A phenylalanine side chain projects from a helix of the target, a MEDS domain-containing protein from Bacillales, offering an aromatic surface among charged neighbors. Our binder is a 91-residue minibinder. Every structure here is modeled, and every verdict on binding is a prediction drawn from the modeled interface, not a measurement.

Target sequence: MNELLIDLIDDLQKSNGGHILYHYDQMECYIQNAVSYITAGVRCGGHVLFVENDRNYFLIDKELTNLLGKEELNRVHFMNNFDFYYSNGNFNPDTVLKTFQNNIQPYIESHSKIFTWGLVEWGNVKDYIPLVEQYEKNLGNAVSDLGLISLCAYDNRNTPPELKENLMRCHDVLITDREYKYL

Starting binder: SERFQRKSEEERREYLRALSQRYLRQLQAAVRAGRLDRGAQEFGLRRIILFIYENGLVEDVPPDLREAVRRFLEERDEEAAERLFRRLIEQ

That phenylalanine is Phe58. At the start, the binder surrounds it with Tyr15, Leu16 and Leu19 from helix 1 and Phe51 from helix 2, near the target's Asp54 and Arg55. Helix 2 and the loop before it also cover a second target patch, around Phe82, Tyr86 and Gly89. Each candidate is made from, and compared with, the best design so far, which we call the current lead.

F43V yields a binder predicted to grip the target less firmly than the starting design does. Phe43, on binder helix 2, rests against the target's Phe82, Tyr86, Glu121 and Trp122. With valine there, the binder cannot be placed reliably. The smaller side chain may fill this aromatic patch too poorly in this particular design, and phenylalanine stays.

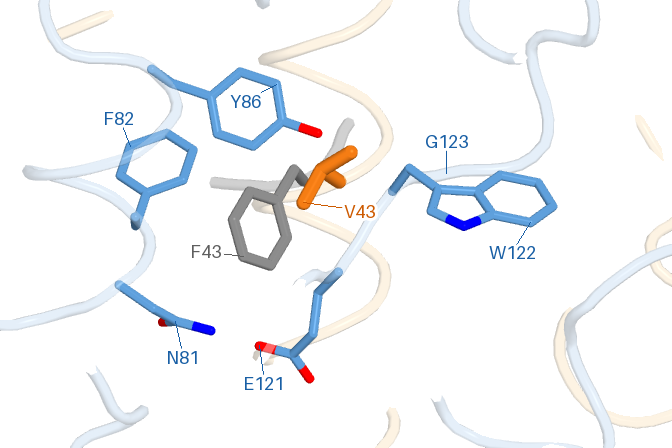
F43V beside the target's Phe82, Tyr86, Glu121 and Trp122, with the old side chain in gray, the new one in orange and target residues in blue. Here and below, any dashes link polar atoms that lie close in one sampled model; the text counts only contacts that most of the models share.

E54R is the next mutation to the binder, and its predicted affinity falls sharply. Glu54, on helix 2, forms a salt bridge with the target's Arg55. The candidate has no dependable bound structure, but turning an attractive pair into two positive charges is the likely cause. We keep the starting design.

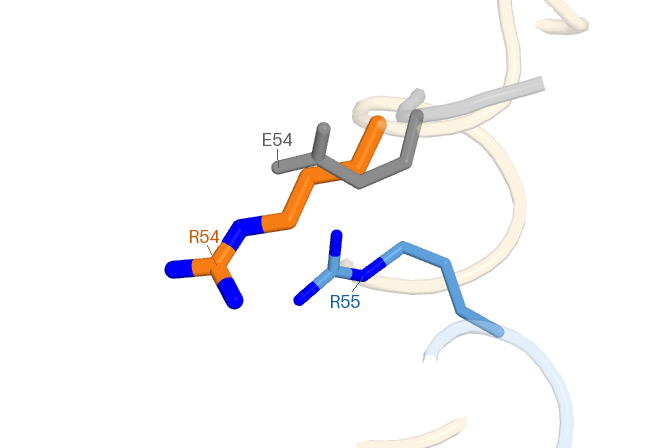
E54R shown with the target's Arg55.

What happens to predicted binding with F51D is that it goes up. Phe51 lies against the target's Asp54 and Phe58, whereas aspartate meets the target's Arg55 in a salt bridge. The binder's Leu19 also gains contact with Asp54. A complementary charge appears to be worth more here than an aromatic ring, and this candidate becomes the current lead.

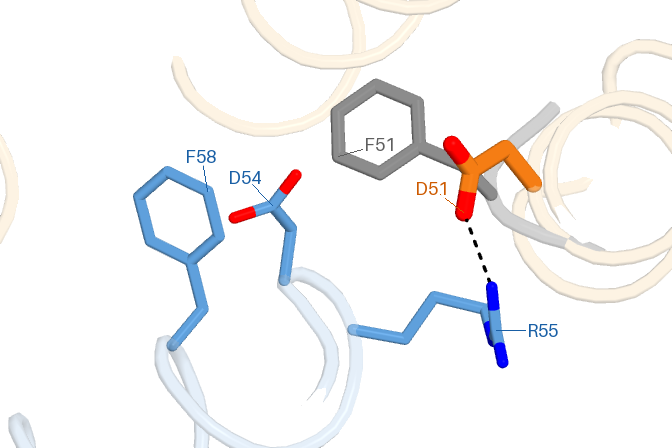
F51D among the target's Asp54, Arg55 and Phe58.

For the L19R/R76D candidate, we'd expect binding to be weaker than the current lead's. On helix 1, Arg19 keeps leucine's contact with the target's Asp54 and adds a salt bridge and a hydrogen bond to its backbone. In a binder loop, however, Asp76 gives up arginine's contacts with the target's Asn124 and Asn158, while the binder's Glu42 and Phe72 lose the target's Val125 and Asn124, respectively. These losses may outweigh the gain, though the paired mutations cannot be judged separately. Neither is kept.

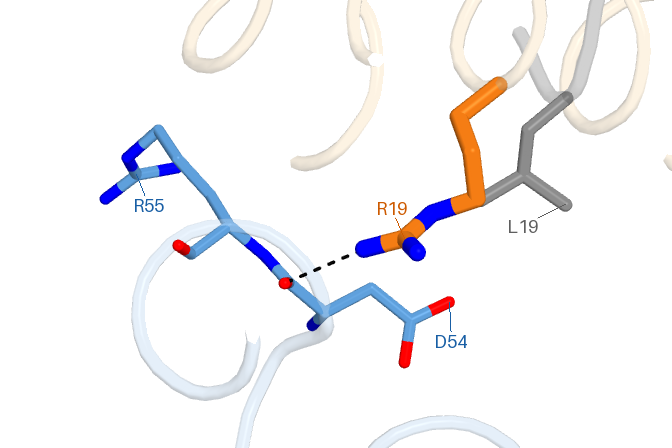
L19R beside the target's Asp54 and Arg55.

Benchmarked against the current lead, the R6P/F43V candidate ranks higher for predicted binding. Arg6, in the binder's opening loop, has no lasting partner, but proline settles on the target's Phe58. Val43 retains the target's Phe82 and Tyr86, leaves Asn81, Glu121 and Trp122, and reaches Tyr128. That tyrosine now hydrogen-bonds with the binder's Asp37 and the backbone of Ala40, and the binder's Arg3 meets the target's Asp61.

Both mutations are carried forward. Recall that F43V alone fares worse in the starting design. Pro6, Asp51 or both may let valine work here, so we cannot call it better than phenylalanine in itself.

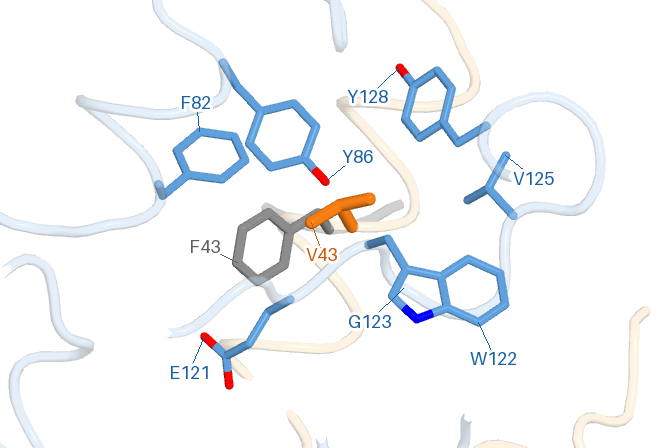
F43V with the target's Phe82, Tyr86, Trp122 and Tyr128.

E54R, made in this new background, yields a binder predicted to hold the target less firmly than the current lead. Glutamate's salt bridge gives way to an arginine pressed against the target's Arg55, like charge beside like charge, and the binder's Arg3 loses the target's Asp61. Both tests of this position thus point to charge repulsion, and Glu54 stays.

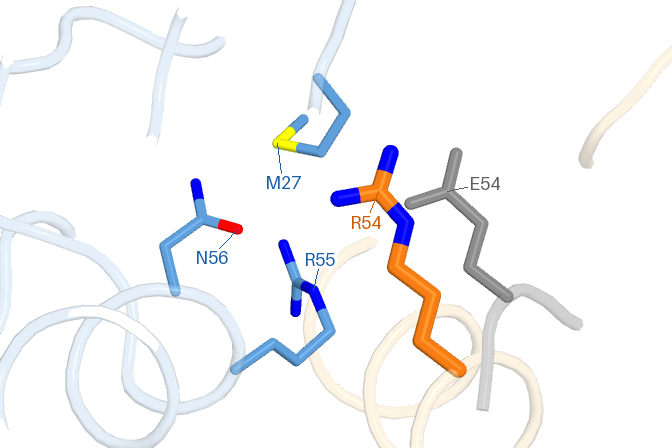
E54R near the target's Met27, Arg55 and Asn56.

When the binder is modified through A40R/E42F, its computed affinity drops steeply. In the current lead, the backbone of Ala40 hydrogen-bonds to the target's Tyr128, and Glu42 only grazes the target's Val125. Two bulky replacements on helix 2 may disrupt the fit, but without a trustworthy model of the complex we cannot say how, or which matters. The pair is dropped.

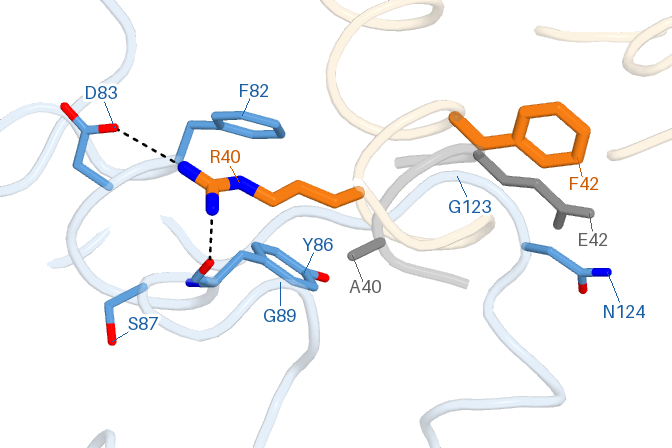
A40R/E42F with the target's Phe82, Tyr86, Gly89 and Asn124.

With Y15L/D37L, predicted binding goes down a long way. Tyr15 on helix 1 normally leans on the target's Phe58. Asp37, in the loop before helix 2, pairs backbone to backbone with the target's Gly89, touches Asn90 and hydrogen-bonds to Tyr128. No convincing bound arrangement emerges for the double leucine, so either site could be responsible, and neither mutation is retained.

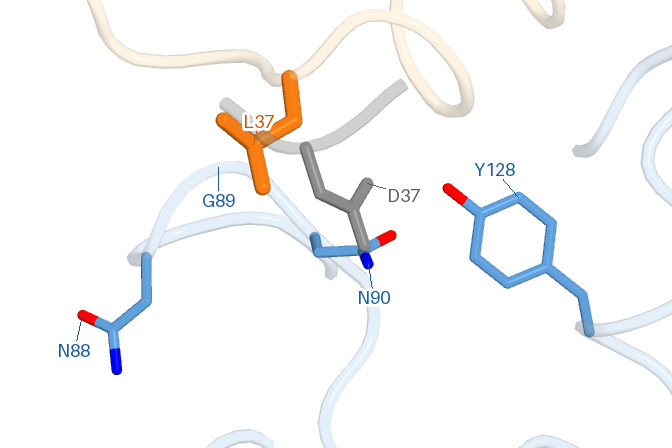
D37L beside the target's Asn88, Gly89, Asn90 and Tyr128.

For the D37N candidate, we'd expect binding to be far weaker than the current lead's. Asparagine is nearly the same size as aspartate but neutral, and the binder's placement again becomes uncertain. We infer that the carboxylate matters, perhaps as a strong hydrogen-bond acceptor for the target's Tyr128. Leucine also lacks it, which fits the previous result. Asp37 stays.

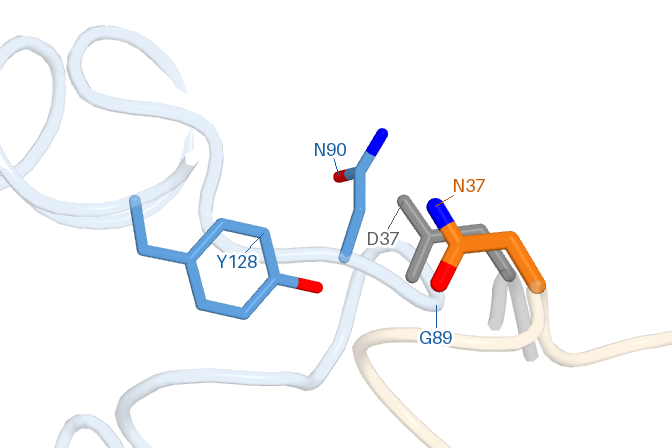
D37N laid onto the earlier design's pose, with the target's Gly89, Asn90 and Tyr128.

Set against the current lead, the R12E candidate ranks far higher for predicted binding. Arg12, on helix 1, hardly reaches the target's Phe58. Glutamate lies against that ring and forms a salt bridge with the target's Lys62, so the charge reversal probably suits this basic spot. The binder's Pro6, Arg46 and Arg47 also gain contacts with the target's Lys62, Asn158 and Asn53, respectively, although its Tyr23 loses a hydrogen bond to the target's Asp54. R12E joins the current lead.

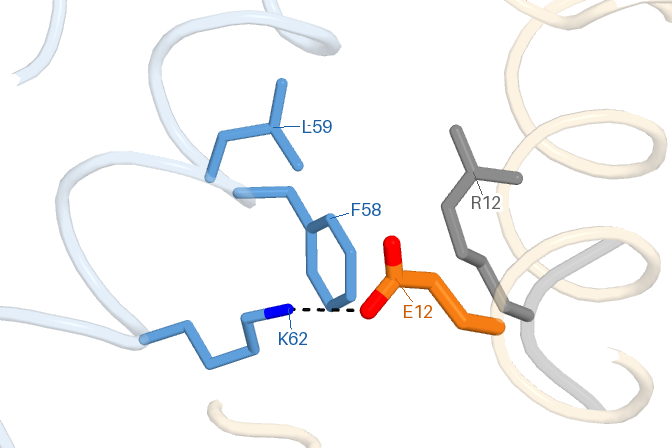
R12E next to the target's Phe58, Leu59 and Lys62.

G44V yields a binder expected to grip about as firmly as the current lead. Gly44, on helix 2, scarcely meets the target's Phe82, and valine makes real contact. The binder's Tyr23 gains hydrogen bonds too, but its Leu36 leaves Phe82 and its Arg76 loses a hydrogen bond to the target's Arg157. Gains and losses seem to cancel, so glycine remains.

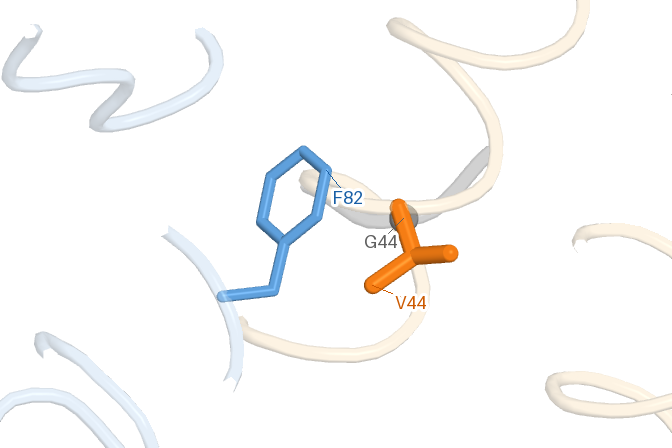
G44V beside the target's Phe82.

The binder is next modified through Y23L/L27V, and its predicted affinity holds roughly steady. On helix 1, Tyr23 rests on the target's Phe82 and Leu27 brushes it. Neither smaller replacement keeps a stable contact, while the binder's Gln26 gains a hydrogen bond to the target's Asp83. This packing looks dispensable or easily offset. The current lead is unchanged.

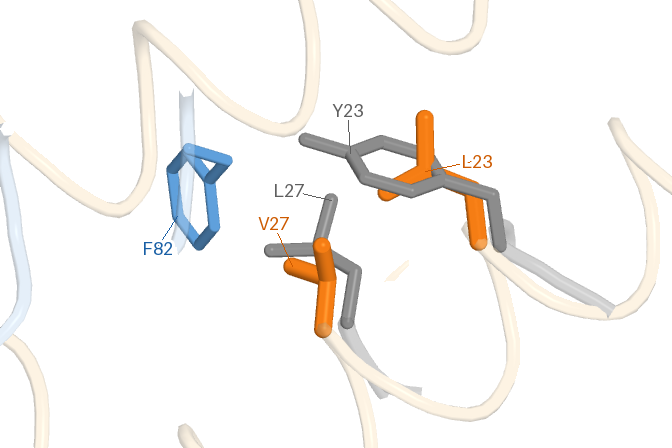
Y23L/L27V with the target's Phe82.

What happens to modeled binding with R76K is that it more or less stays put. In this binder loop, arginine hydrogen-bonds to the backbone of the target's Arg157, whereas lysine lies against the target's Asn124. One long, positive side chain apparently substitutes for the other, and we keep arginine.

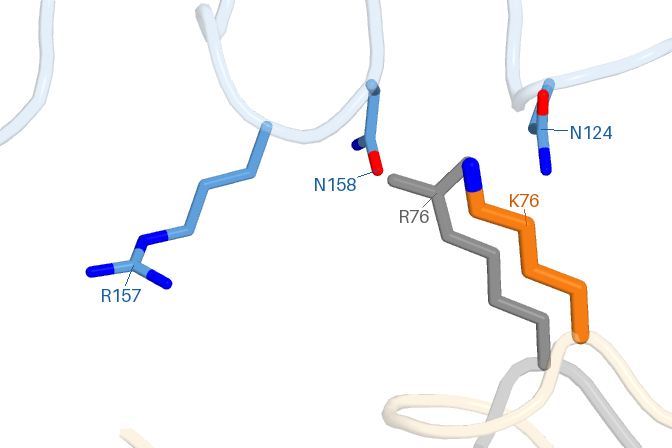
R76K among the target's Asn124, Arg157 and Asn158.

For R47L, we'd expect weaker binding than the current lead's. Arg47, on helix 2, touches the target's Asn53 and forms a salt bridge with Glu121. Leucine still reaches Glu121 but cannot pair with its charge, which plausibly explains the loss. The binder's Phe4, Pro6 and Glu54 also lose some packing. The mutation is set aside.

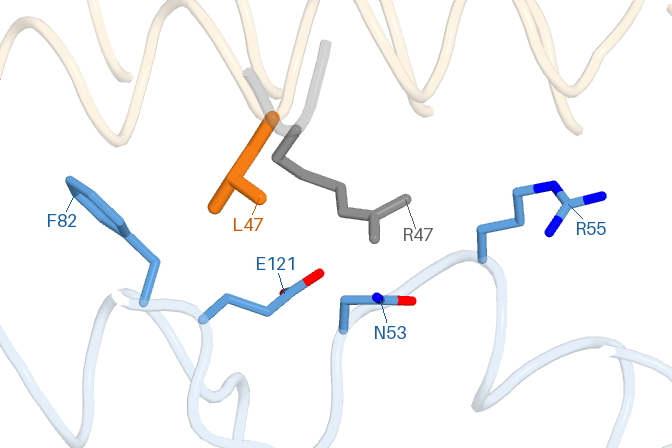
R47L with the target's Asn53, Arg55, Phe82 and Glu121.

Benchmarked against the current lead, A40R ranks about equally for predicted binding. Arginine preserves alanine's contact with the target's Tyr86 and its backbone hydrogen bond to Tyr128, and adds Phe82 and Gly89. The binder's Leu36 loses those same partners, suggesting an exchange with no net gain, and alanine stays. This tolerance casts suspicion on E42F in the earlier pair, although the background has since changed.

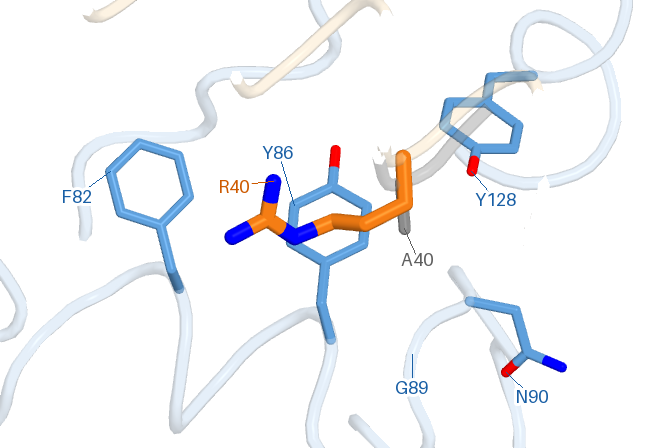
A40R near the target's Phe82, Tyr86, Gly89 and Tyr128.

S8D yields a binder predicted to hold on about as firmly as the current lead. Neither serine nor aspartate at this position in the opening loop makes lasting contact with the target, consistent with a neutral result. The binder's Gln5 picks up the target's Thr65 without evident benefit, and the mutation is not kept.

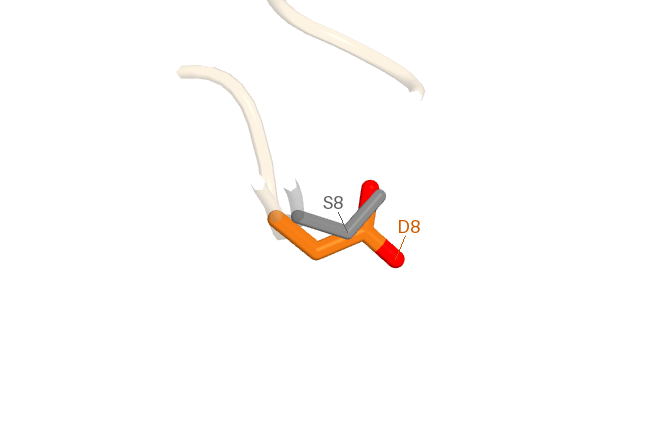
S8D, with no target residue near enough to be drawn.

With Y15H as the modification, computed affinity remains about level. Histidine lies against the target's Phe58 as tyrosine does, so either flat ring seems to serve on helix 1. The binder's Leu19 gains contact with Phe58, while its Arg76 loses the hydrogen bond to the target's Arg157. Tyr15 is retained.

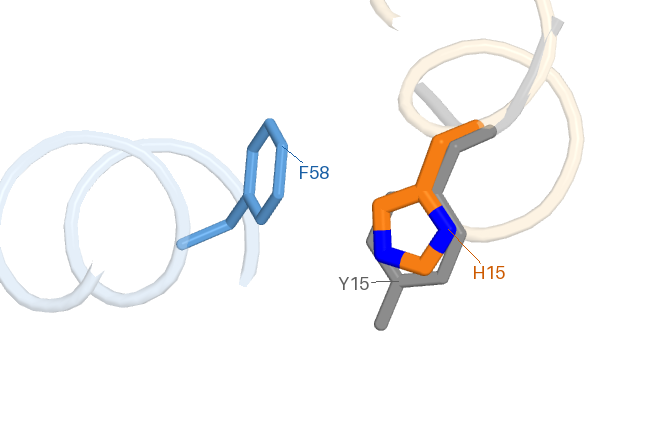
Y15H beside the target's Phe58.

With L73A, predicted binding goes up. Leu73, on binder helix 3, has no persistent target contact, and alanine only skims the target's Arg157, so direct contacts do not explain the gain. Elsewhere, the binder's Gln5 hydrogen-bonds to the target's Thr65, Arg46 switches from the target's Asn158 to the backbone of Gly123, and Arg76 loses its hydrogen bond to Arg157. The smaller side chain may let the binder settle differently. L73A is kept.

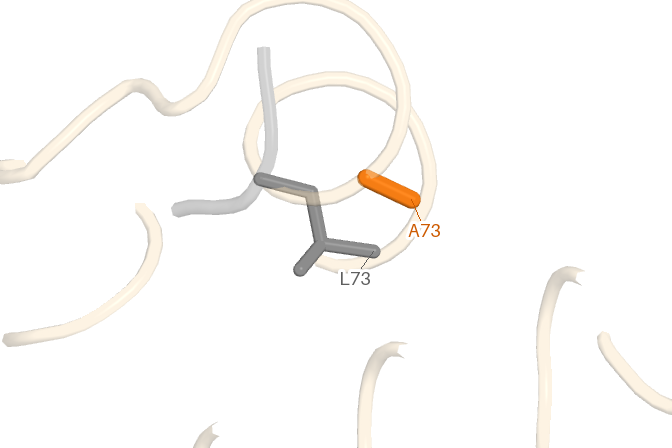
L73A on the binder, with no target residue within drawing range.

The best design overall is therefore R6P/R12E/F43V/F51D/L73A. Its interface is modeled with confidence, and it is predicted to bind far better than the start.

Final binder: SERFQPKSEEEEREYLRALSQRYLRQLQAAVRAGRLDRGAQEVGLRRIILDIYENGLVEDVPPDLREAVRRFAEERDEEAAERLFRRLIEQ

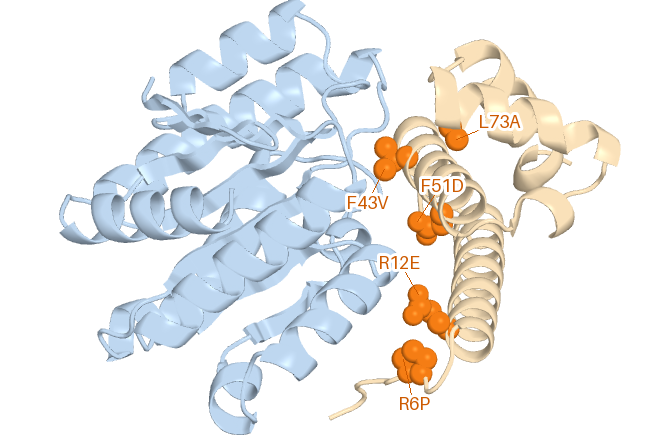
The whole final complex, with the target in pale blue, the binder in pale orange and side chains that differ from the start as orange spheres.

What does this target want from a binder? Above all, the predictions favor complementary charges: acidic side chains at binder position 12 for the target's Lys62 and at 51 and 54 for its Arg55, and arginine at 47 for its Glu121. In the final model Glu54 holds the salt bridge to Arg55, with Asp51 simply lying alongside. Around the target's Phe58, they favor a cover of rings and nonpolar groups from the binder's Phe4, Pro6, Leu16 and tyrosine or histidine at 15.

At the target's Phe82, Tyr86 and Tyr128 patch, the predictions favor aspartate at binder position 37 and a hydrophobic residue at 43, where valine succeeds only in designs that also carry Pro6 and Asp51. Alanine is preferred to leucine at 73, and extra bulk at 40 or 44 brings no net gain. The changes to avoid are a positive charge at 54, a neutral replacement for Asp37, and a nonpolar side chain in place of Arg47.